User: The target is the bacterial phosphocarrier protein HPr: MANKTVEITNETGLHTRPGNEFVSLAKTFSSQIEVENQDGKRVKGTSLLKLLSLGIKKGTKVTVYAEGEDAEQAVEQLANLLENLKD
The starting binder is this nanobody: DVQLVESGGGLVQAGGSLRLSCAASGFDPNPAIQYWGRQAPGKGREWVSGIDVATGDTAYASSVKGRFTISRDNAKNTLYLQMNNLKPEDTALYYCARFLVAIIGGNLHSYAHWGQGTQVTVSS

Co-folded model of the target and the binder:
Amino acid sequence: MANKTVEITNETGLHTRPGNEFVSLAKTFSSQIEVENQDGKRVKGTSLLKLLSLGIKKGTKVTVYAEGEDAEQAVEQLANLLENLKD
Amino acid sequence: DVQLVESGGGLVQAGGSLRLSCAASGFDPNPAIQYWGRQAPGKGREWVSGIDVATGDTAYASSVKGRFTISRDNAKNTLYLQMNNLKPEDTALYYCARFLVAIIGGNLHSYAHWGQGTQVTVSS
Repeated sequence: MANKTVEITNETGLHTRPGNEFVSLAKTFSSQIEVENQDGKRVKGTSLLKLLSLGIKKGTKVTVYAEGEDAEQAVEQLANLLENLKD
Repeated sequence: DVQLVESGGGLVQAGGSLRLSCAASGFDPNPAIQYWGRQAPGKGREWVSGIDVATGDTAYASSVKGRFTISRDNAKNTLYLQMNNLKPEDTALYYCARFLVAIIGGNLHSYAHWGQGTQVTVSS
């Protein structure tokens, strides 16, 4: 089990396009991926619809969780994607 | 190209109900997600509710969960939003949108399309 918390800094947050990029990357890992917003709502990181429901905007602190053989690599790459979101 | 036309907006008193429709016409390849968003005056766009076309799963923003219901009529290619127990805070331009993913030349591409919107005004 690995996790990392990042703060979202781009203006549009984790909306449809960047959300789809996250989902696409998350699906490449064998680990189970989850994403949690500041309110403690926690969803599968491989479902775009669930990610959108989290309401992740600029300034939101987001935690990525991974459990599995590649958990540390998954958290590192997914957190890096979130830290570098562009509009 | 797909054209999305929203209808069903209007003026309603708080506590009331409205049903929005979004008709799609033209070339409309199977979108991954169809959804409703809204924009209040002077505010950014807010995601309201969506449906996953492949699974039929639905999701809602916390601000509308329990009051709004998204649905789709596949035969009419129409997306609906049933809005109950409306509040003044729900006043906004409501638009429907589609998020598509396609493979072009072996590469994954993503597209978003949205309509012009329909105004919902909830008076106290």

Model: Every structure and binding outcome discussed here is computed rather than measured.

User: Round one makes the binder edits F99->M and S110->R, numbering sequentially along each chain. Would this variant hurt the binder's grip on HPr?

Model: Yes, predicted binding is far weaker. In the binder's CDR3, F99 lies against HPr's T16, R17, N20 and L48, while S110 only grazes R17 and N20. The variant has no reliable modelled pose. Losing the broad aromatic ring or bringing a positive charge near HPr's R17 could each be responsible. The starting design remains the incumbent, on which the next edit is made.

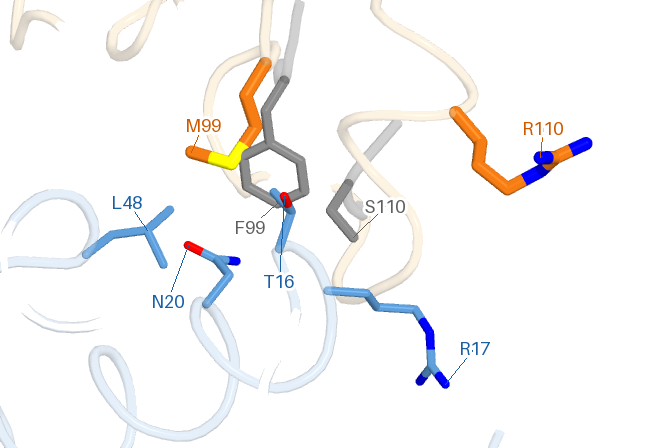
F99->M and S110->R beside HPr's T16, R17, N20 and L48, with old side chains gray, new ones orange and target residues blue. Only one of the repeated predictions is pictured each time, with dashes for its possible hydrogen bonds; some don't hold up in repeat predictions, and the text doesn't count them.

User: True or false: compared with the incumbent, T58->K changes binding very little.

Model: True, according to the prediction. Threonine and lysine at this CDR2 position both just brush HPr's L49. The binder's Y60 gains a backbone hydrogen bond to HPr's K41, but with no evident benefit, so the edit is not kept.

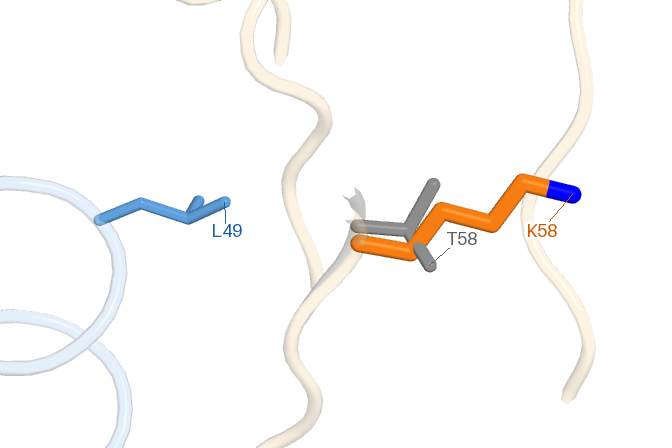
T58->K beside HPr's L49.

User: Predict the consequence of A59->M for target engagement.

Model: Probably far weaker engagement. The binder's A59, in CDR2, rests its methyl group on HPr's L49, and with methionine the complex cannot be modelled with confidence. Both side chains are hydrophobic, so the likely problem is a lack of room. The incumbent stays.

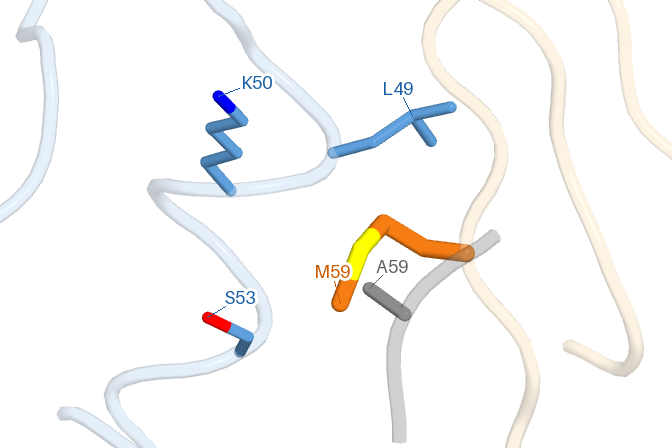
A59->M with HPr's L49, K50 and S53.

User: Would I33->L together with S110->Q loosen the binder's hold?

Model: No, the pair is predicted to improve it. In CDR1, L33 sits against HPr's L48 and L49, as isoleucine does. In CDR3, where serine hardly reaches the target, Q110 packs against HPr's N20 and hydrogen-bonds to it. The longer amide plausibly helps, though the leucine may contribute too. Both edits carry forward in the new incumbent.

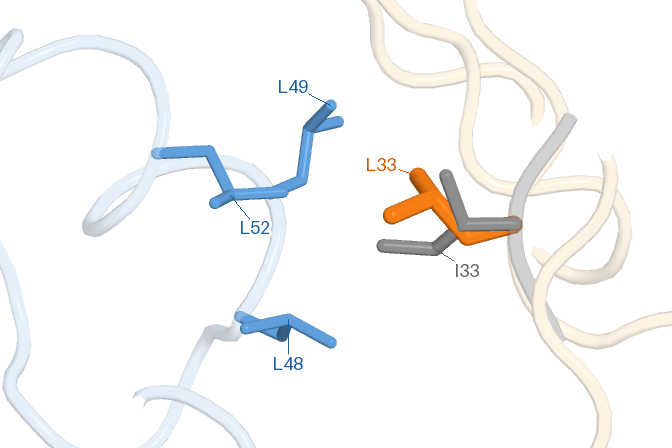
I33->L with HPr's L48, L49 and L52.

User: True or false: Q110->G makes little difference to binding.

Model: False; predicted binding deteriorates. Glycine makes a backbone hydrogen bond to HPr's R17 but gives up glutamine's bond and packing with N20. That suggests the side chain is useful, although added loop flexibility could also cost something. The binder keeps Q110.

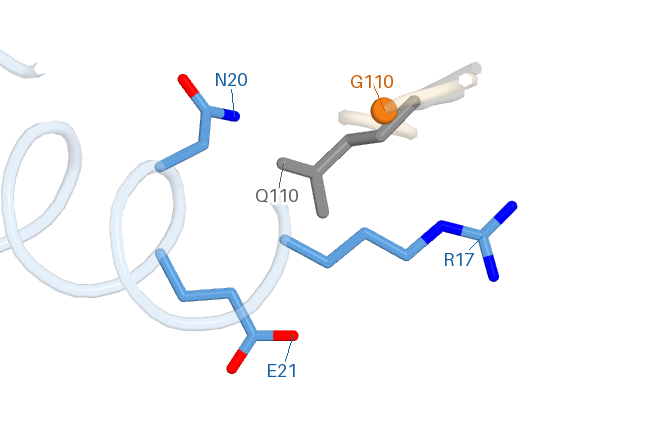
Q110->G near HPr's R17, N20 and E21.

User: What should G50->M with D57->A do to engagement?

Model: Probably weaken it greatly. The binder's G50 and D57, both in CDR2, lie just within reach of HPr's L49, and the variant has no dependable predicted binding position. Methionine may not fit where glycine sits, but this round cannot separate that from the loss of aspartate. Neither edit is kept.

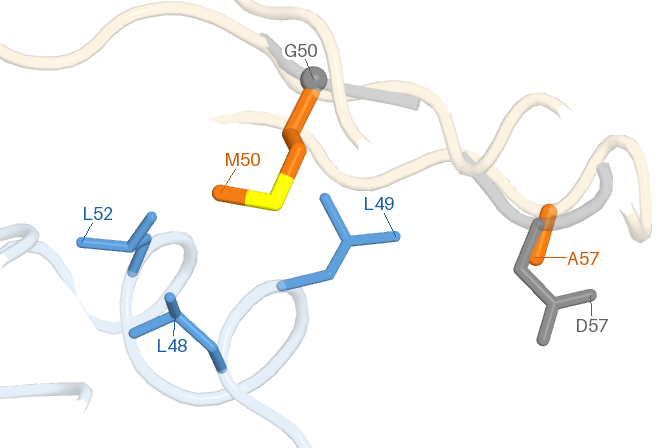
G50->M and D57->A laid onto the incumbent's pose, with HPr's L48, L49 and L52.

User: Would D57->T plus A59->M hurt the grip?

Model: Yes, it is expected to weaken severely. The binder's A59 normally packs against HPr's L49, with its D57 at the fringe of that contact, and the variant's pose is too uncertain to read. A59->M does similar damage alone, so it could be enough to explain this, and little can be concluded about D57->T. The incumbent stands.

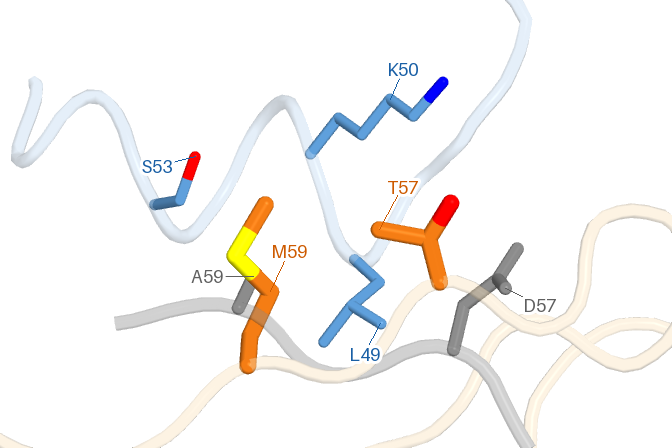
A59->M and D57->T with HPr's L49, K50 and S53.

User: True or false: Q110->I leaves binding much as it is.

Model: False; predicted binding is far worse. The binder's Q110 lies against HPr's N20 and hydrogen-bonds to it, whereas the isoleucine variant settles into no convincing pose. A branched, nonpolar side chain cannot make that bond and probably suits this polar part of HPr poorly. The incumbent keeps its glutamine.

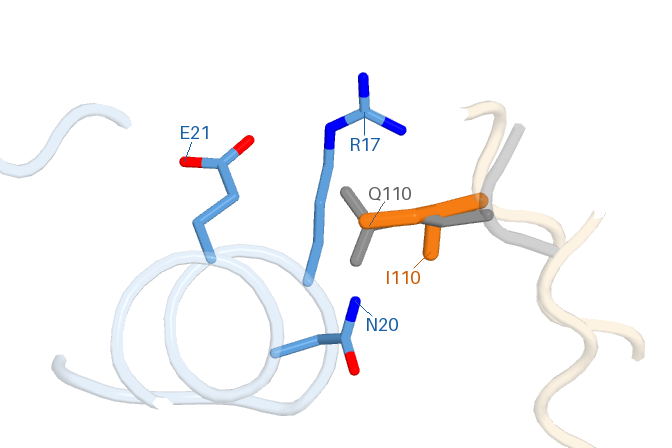
Q110->I with HPr's R17, N20 and E21.

User: Predict the effect of L100->I with A102->P on engagement.

Model: Probably no real change. Neither CDR3 position makes lasting contact with HPr before or after, which may be why even a backbone-constraining proline is tolerated. The binder's Q110 gains packing against HPr's R17, without a clear predicted benefit. The edits are not carried forward.

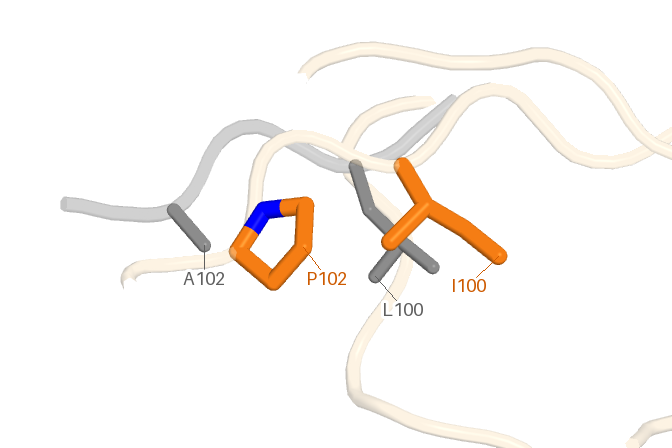
L100->I and A102->P, with no HPr residue close enough to be drawn.

User: Would D57->E and Q110->E weaken the hold on HPr?

Model: Yes, the computed hold is weaker. The binder's E57 now packs against HPr's L49, which aspartate only skims. Its E110 keeps the hydrogen bond to HPr's N20 and adds a salt bridge to R17, though the packing on N20 goes. These mostly attractive contacts do not explain the decline; the cost of stripping water from a carboxylate is one possibility. The incumbent is unchanged.

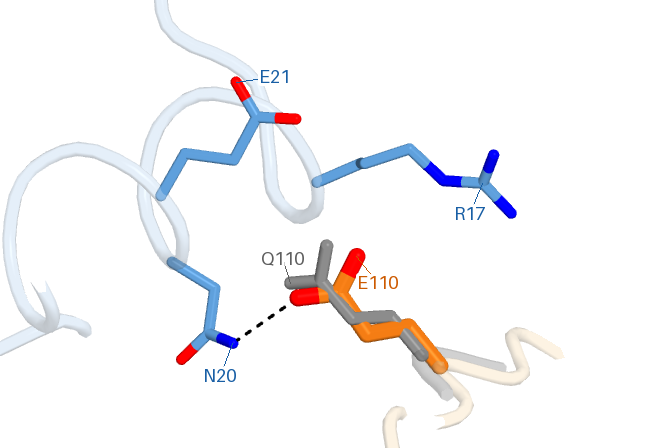
Q110->E with HPr's R17, N20 and E21.

User: True or false: A32->K has little effect relative to the incumbent.

Model: False; modelled binding improves. The binder's A32, in CDR1, has no stable contact, whereas K32 lies against HPr's L48, presumably using the hydrocarbon stretch of its side chain. The binder's Q110 also gains a hydrogen bond to HPr's E21, so some benefit may be indirect. This variant becomes the incumbent.

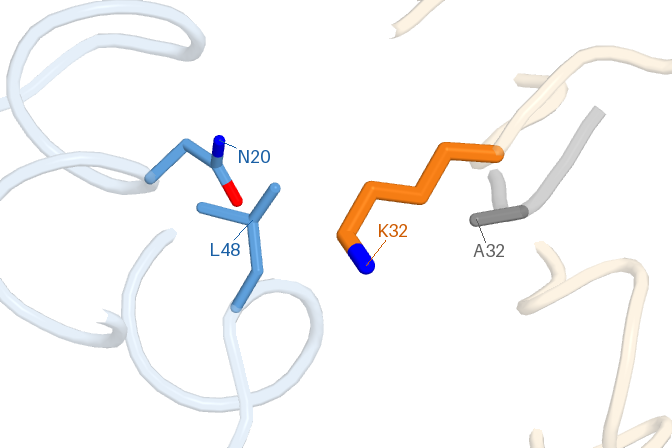
A32->K with HPr's N20 and L48.

User: What is expected from I51->F?

Model: Weaker engagement is expected. Either side chain at this CDR2 position makes only glancing contact with HPr's L49, and the binder's K32 even gains packing against HPr's N20. The contacts leave the loss unexplained, though the ring might disturb the nanobody's own packing. I51 stays.

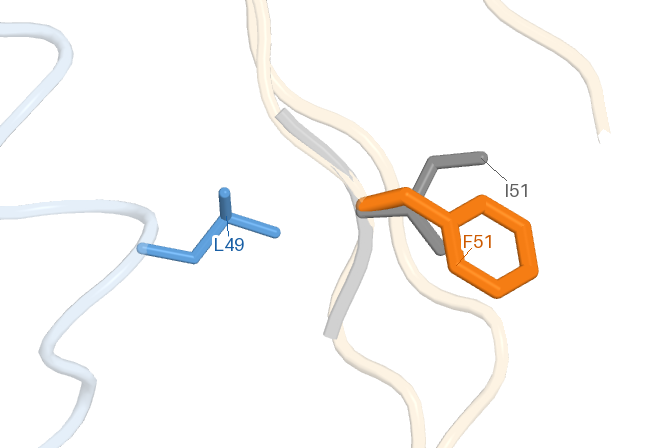
I51->F near HPr's L49.

User: Would L33->M combined with A59->F hurt binding?

Model: Yes, computed binding is much weaker. The incumbent's L33 meets HPr's L48 and L49, and its A59 meets L49, but no trustworthy pose emerges for the variant. Crowding at position 59 would agree with the A59->M result, although L33->M is not tested alone. Both edits are dropped.

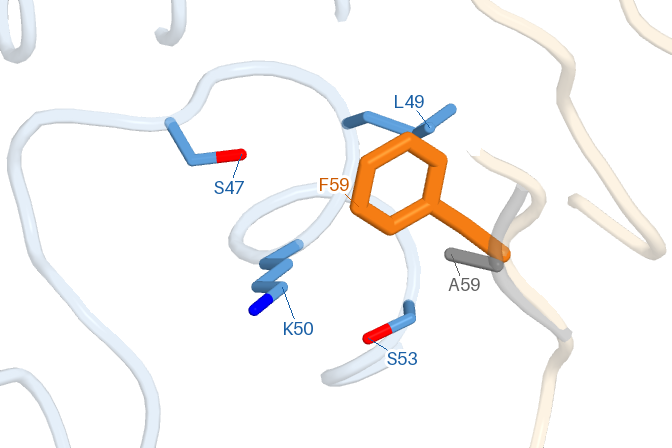
A59->F laid onto the incumbent's pose, with HPr's S47, L49, K50 and S53.

User: True or false: D57->F with F99->N hardly alters binding.

Model: False; the predicted loss is large, and the binder has no well-defined placement. The incumbent's D57 only brushes HPr's L49, while its F99 spans T16, R17, N20 and L48. A small polar asparagine is unlikely to cover that surface, though added bulk at position 57 may also matter. The incumbent holds.

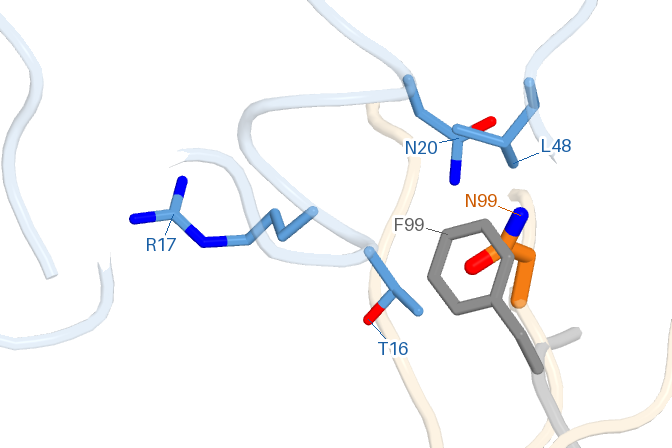
F99->N with HPr's T16, R17, N20 and L48.

User: Predict how Q110->K affects engagement.

Model: Predicted engagement falls sharply. Glutamine packs against HPr's R17 and hydrogen-bonds to N20 and E21, whereas lysine merely skims R17, N20 and S24. The binder's K32 also loses HPr's L48, and its Y35 trades packing for a hydrogen bond at HPr's T16. Lysine cannot both donate and accept hydrogen bonds as an amide can, and repulsion from R17 may compound that. Q110 is retained.

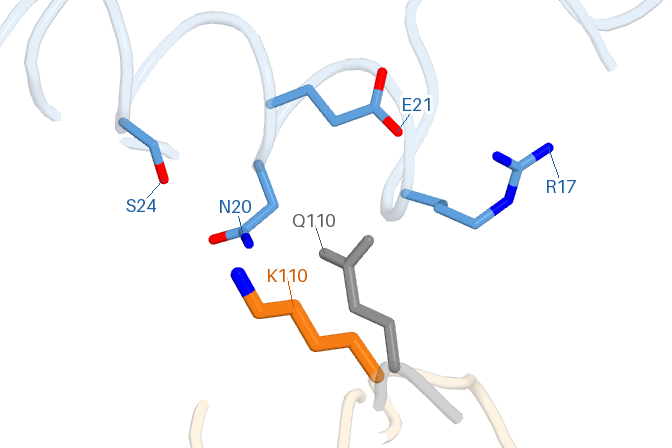
Q110->K with HPr's R17, N20, E21 and S24.

User: Would P31->V and A112->D cost the binder any grip?

Model: No, they are predicted to strengthen it. In CDR3, A112 has no persistent contact, but D112 packs against HPr's T16 and hydrogen-bonds to it, a natural role for a carboxylate beside threonine. Position 31 in CDR1 has no steady contact either way, and the binder's Q110 loses its bond to HPr's E21. D112 is the more visible explanation, but replacing proline could also reshape CDR1. Both edits enter the new incumbent.

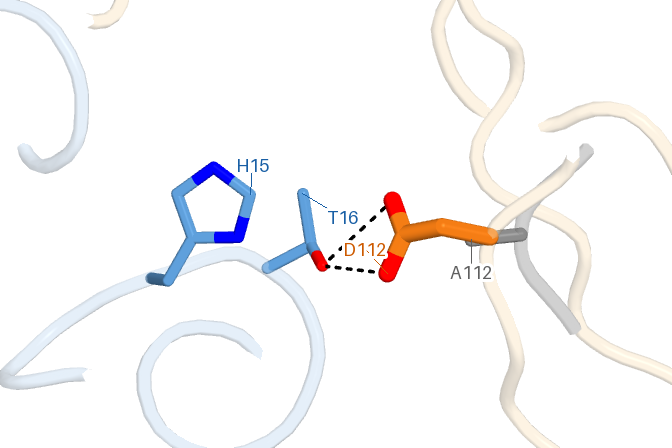
A112->D with HPr's H15 and T16.

User: True or false: L33->F with Q110->E changes binding very little.

Model: False; binding is predicted to weaken. The binder's F33 still lies against HPr's L48 and L49, and its E110 preserves the packing on HPr's R17 and the hydrogen bond to N20, so the contacts offer no explanation. Glutamate at 110 again appears in a lower-ranked variant, but again alongside another edit. The incumbent stays.

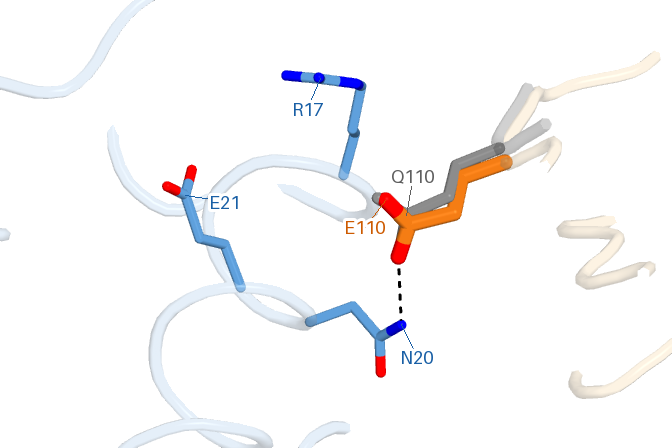
Q110->E beside HPr's R17, N20 and E21.

User: Predict the consequence of K32->Q with F99->D.

Model: Modelled engagement is far weaker, and the pose shifts. The binder's Q32 lacks lysine's contact with HPr's L48, and its D99 retains only T16 of the HPr patch that phenylalanine covers. The binder's Y35 also loses its packing on HPr's H15 and T16, as its Q110 does on R17. A short, charged aspartate seems a poor substitute for the ring, though either edit may contribute. Neither is kept.

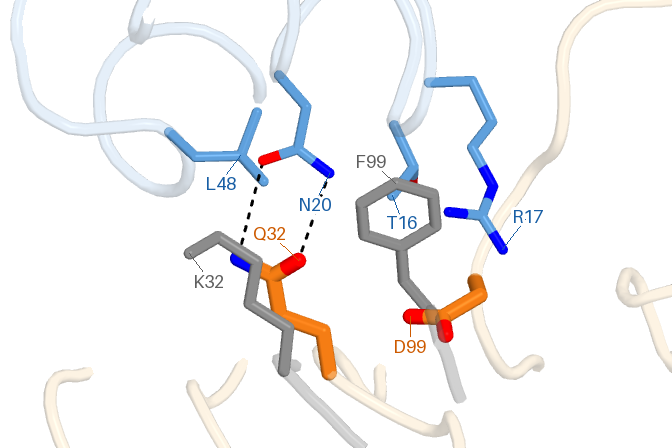
F99->D and K32->Q with HPr's T16, R17, N20 and L48.

User: Which design ranks best overall?

Model: The incumbent carrying P31->V, A32->K, I33->L, S110->Q and A112->D. It is predicted to bind far better than the start, with a confidently modelled interface. Its sequence is: DVQLVESGGGLVQAGGSLRLSCAASGFDPNVKLQYWGRQAPGKGREWVSGIDVATGDTAYASSVKGRFTISRDNAKNTLYLQMNNLKPEDTALYYCARFLVAIIGGNLHQYDHWGQGTQVTVSS

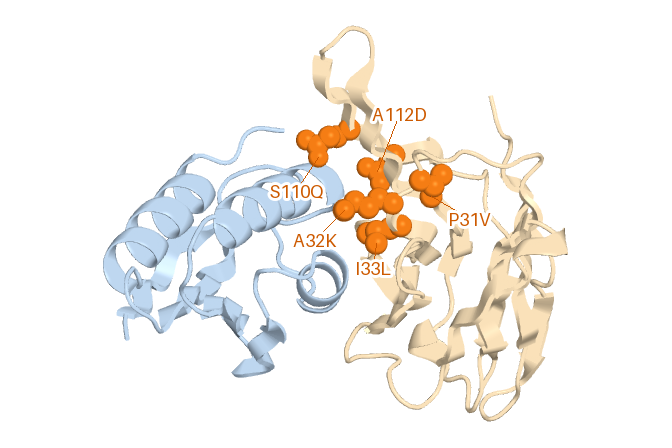
The whole final complex, with HPr pale blue, the binder pale orange and side chains that differ from the start as orange spheres.

User: What does HPr want from a binder?

Model: The predictions favor a close fit on two helical patches. Around HPr's L48, L49, L52 and S53, they favor largely nonpolar packing: lysine's long chain at binder position 32, leucine at 33, the framework's W47 and a small alanine at 59, with the binder's D52 also resting on L49.

Around HPr's T16, R17 and N20, they favor aromatic cover and well-placed polar groups. The binder's F99 links this patch to L48, its Y35 covers H15 and T16, its neutral Q110 hydrogen-bonds to N20, and its D112 does so to T16. The binder's Y35, W47 and D52 are never varied, so their roles rest on modelled contacts alone.

The predictions argue against bulk at binder position 59, phenylalanine at 51, and glycine, isoleucine or lysine at 110. Paired edits also cast doubt on replacing F99, enlarging G50 or putting glutamate at 110. An added contact, even a salt bridge, does not by itself mean better predicted binding.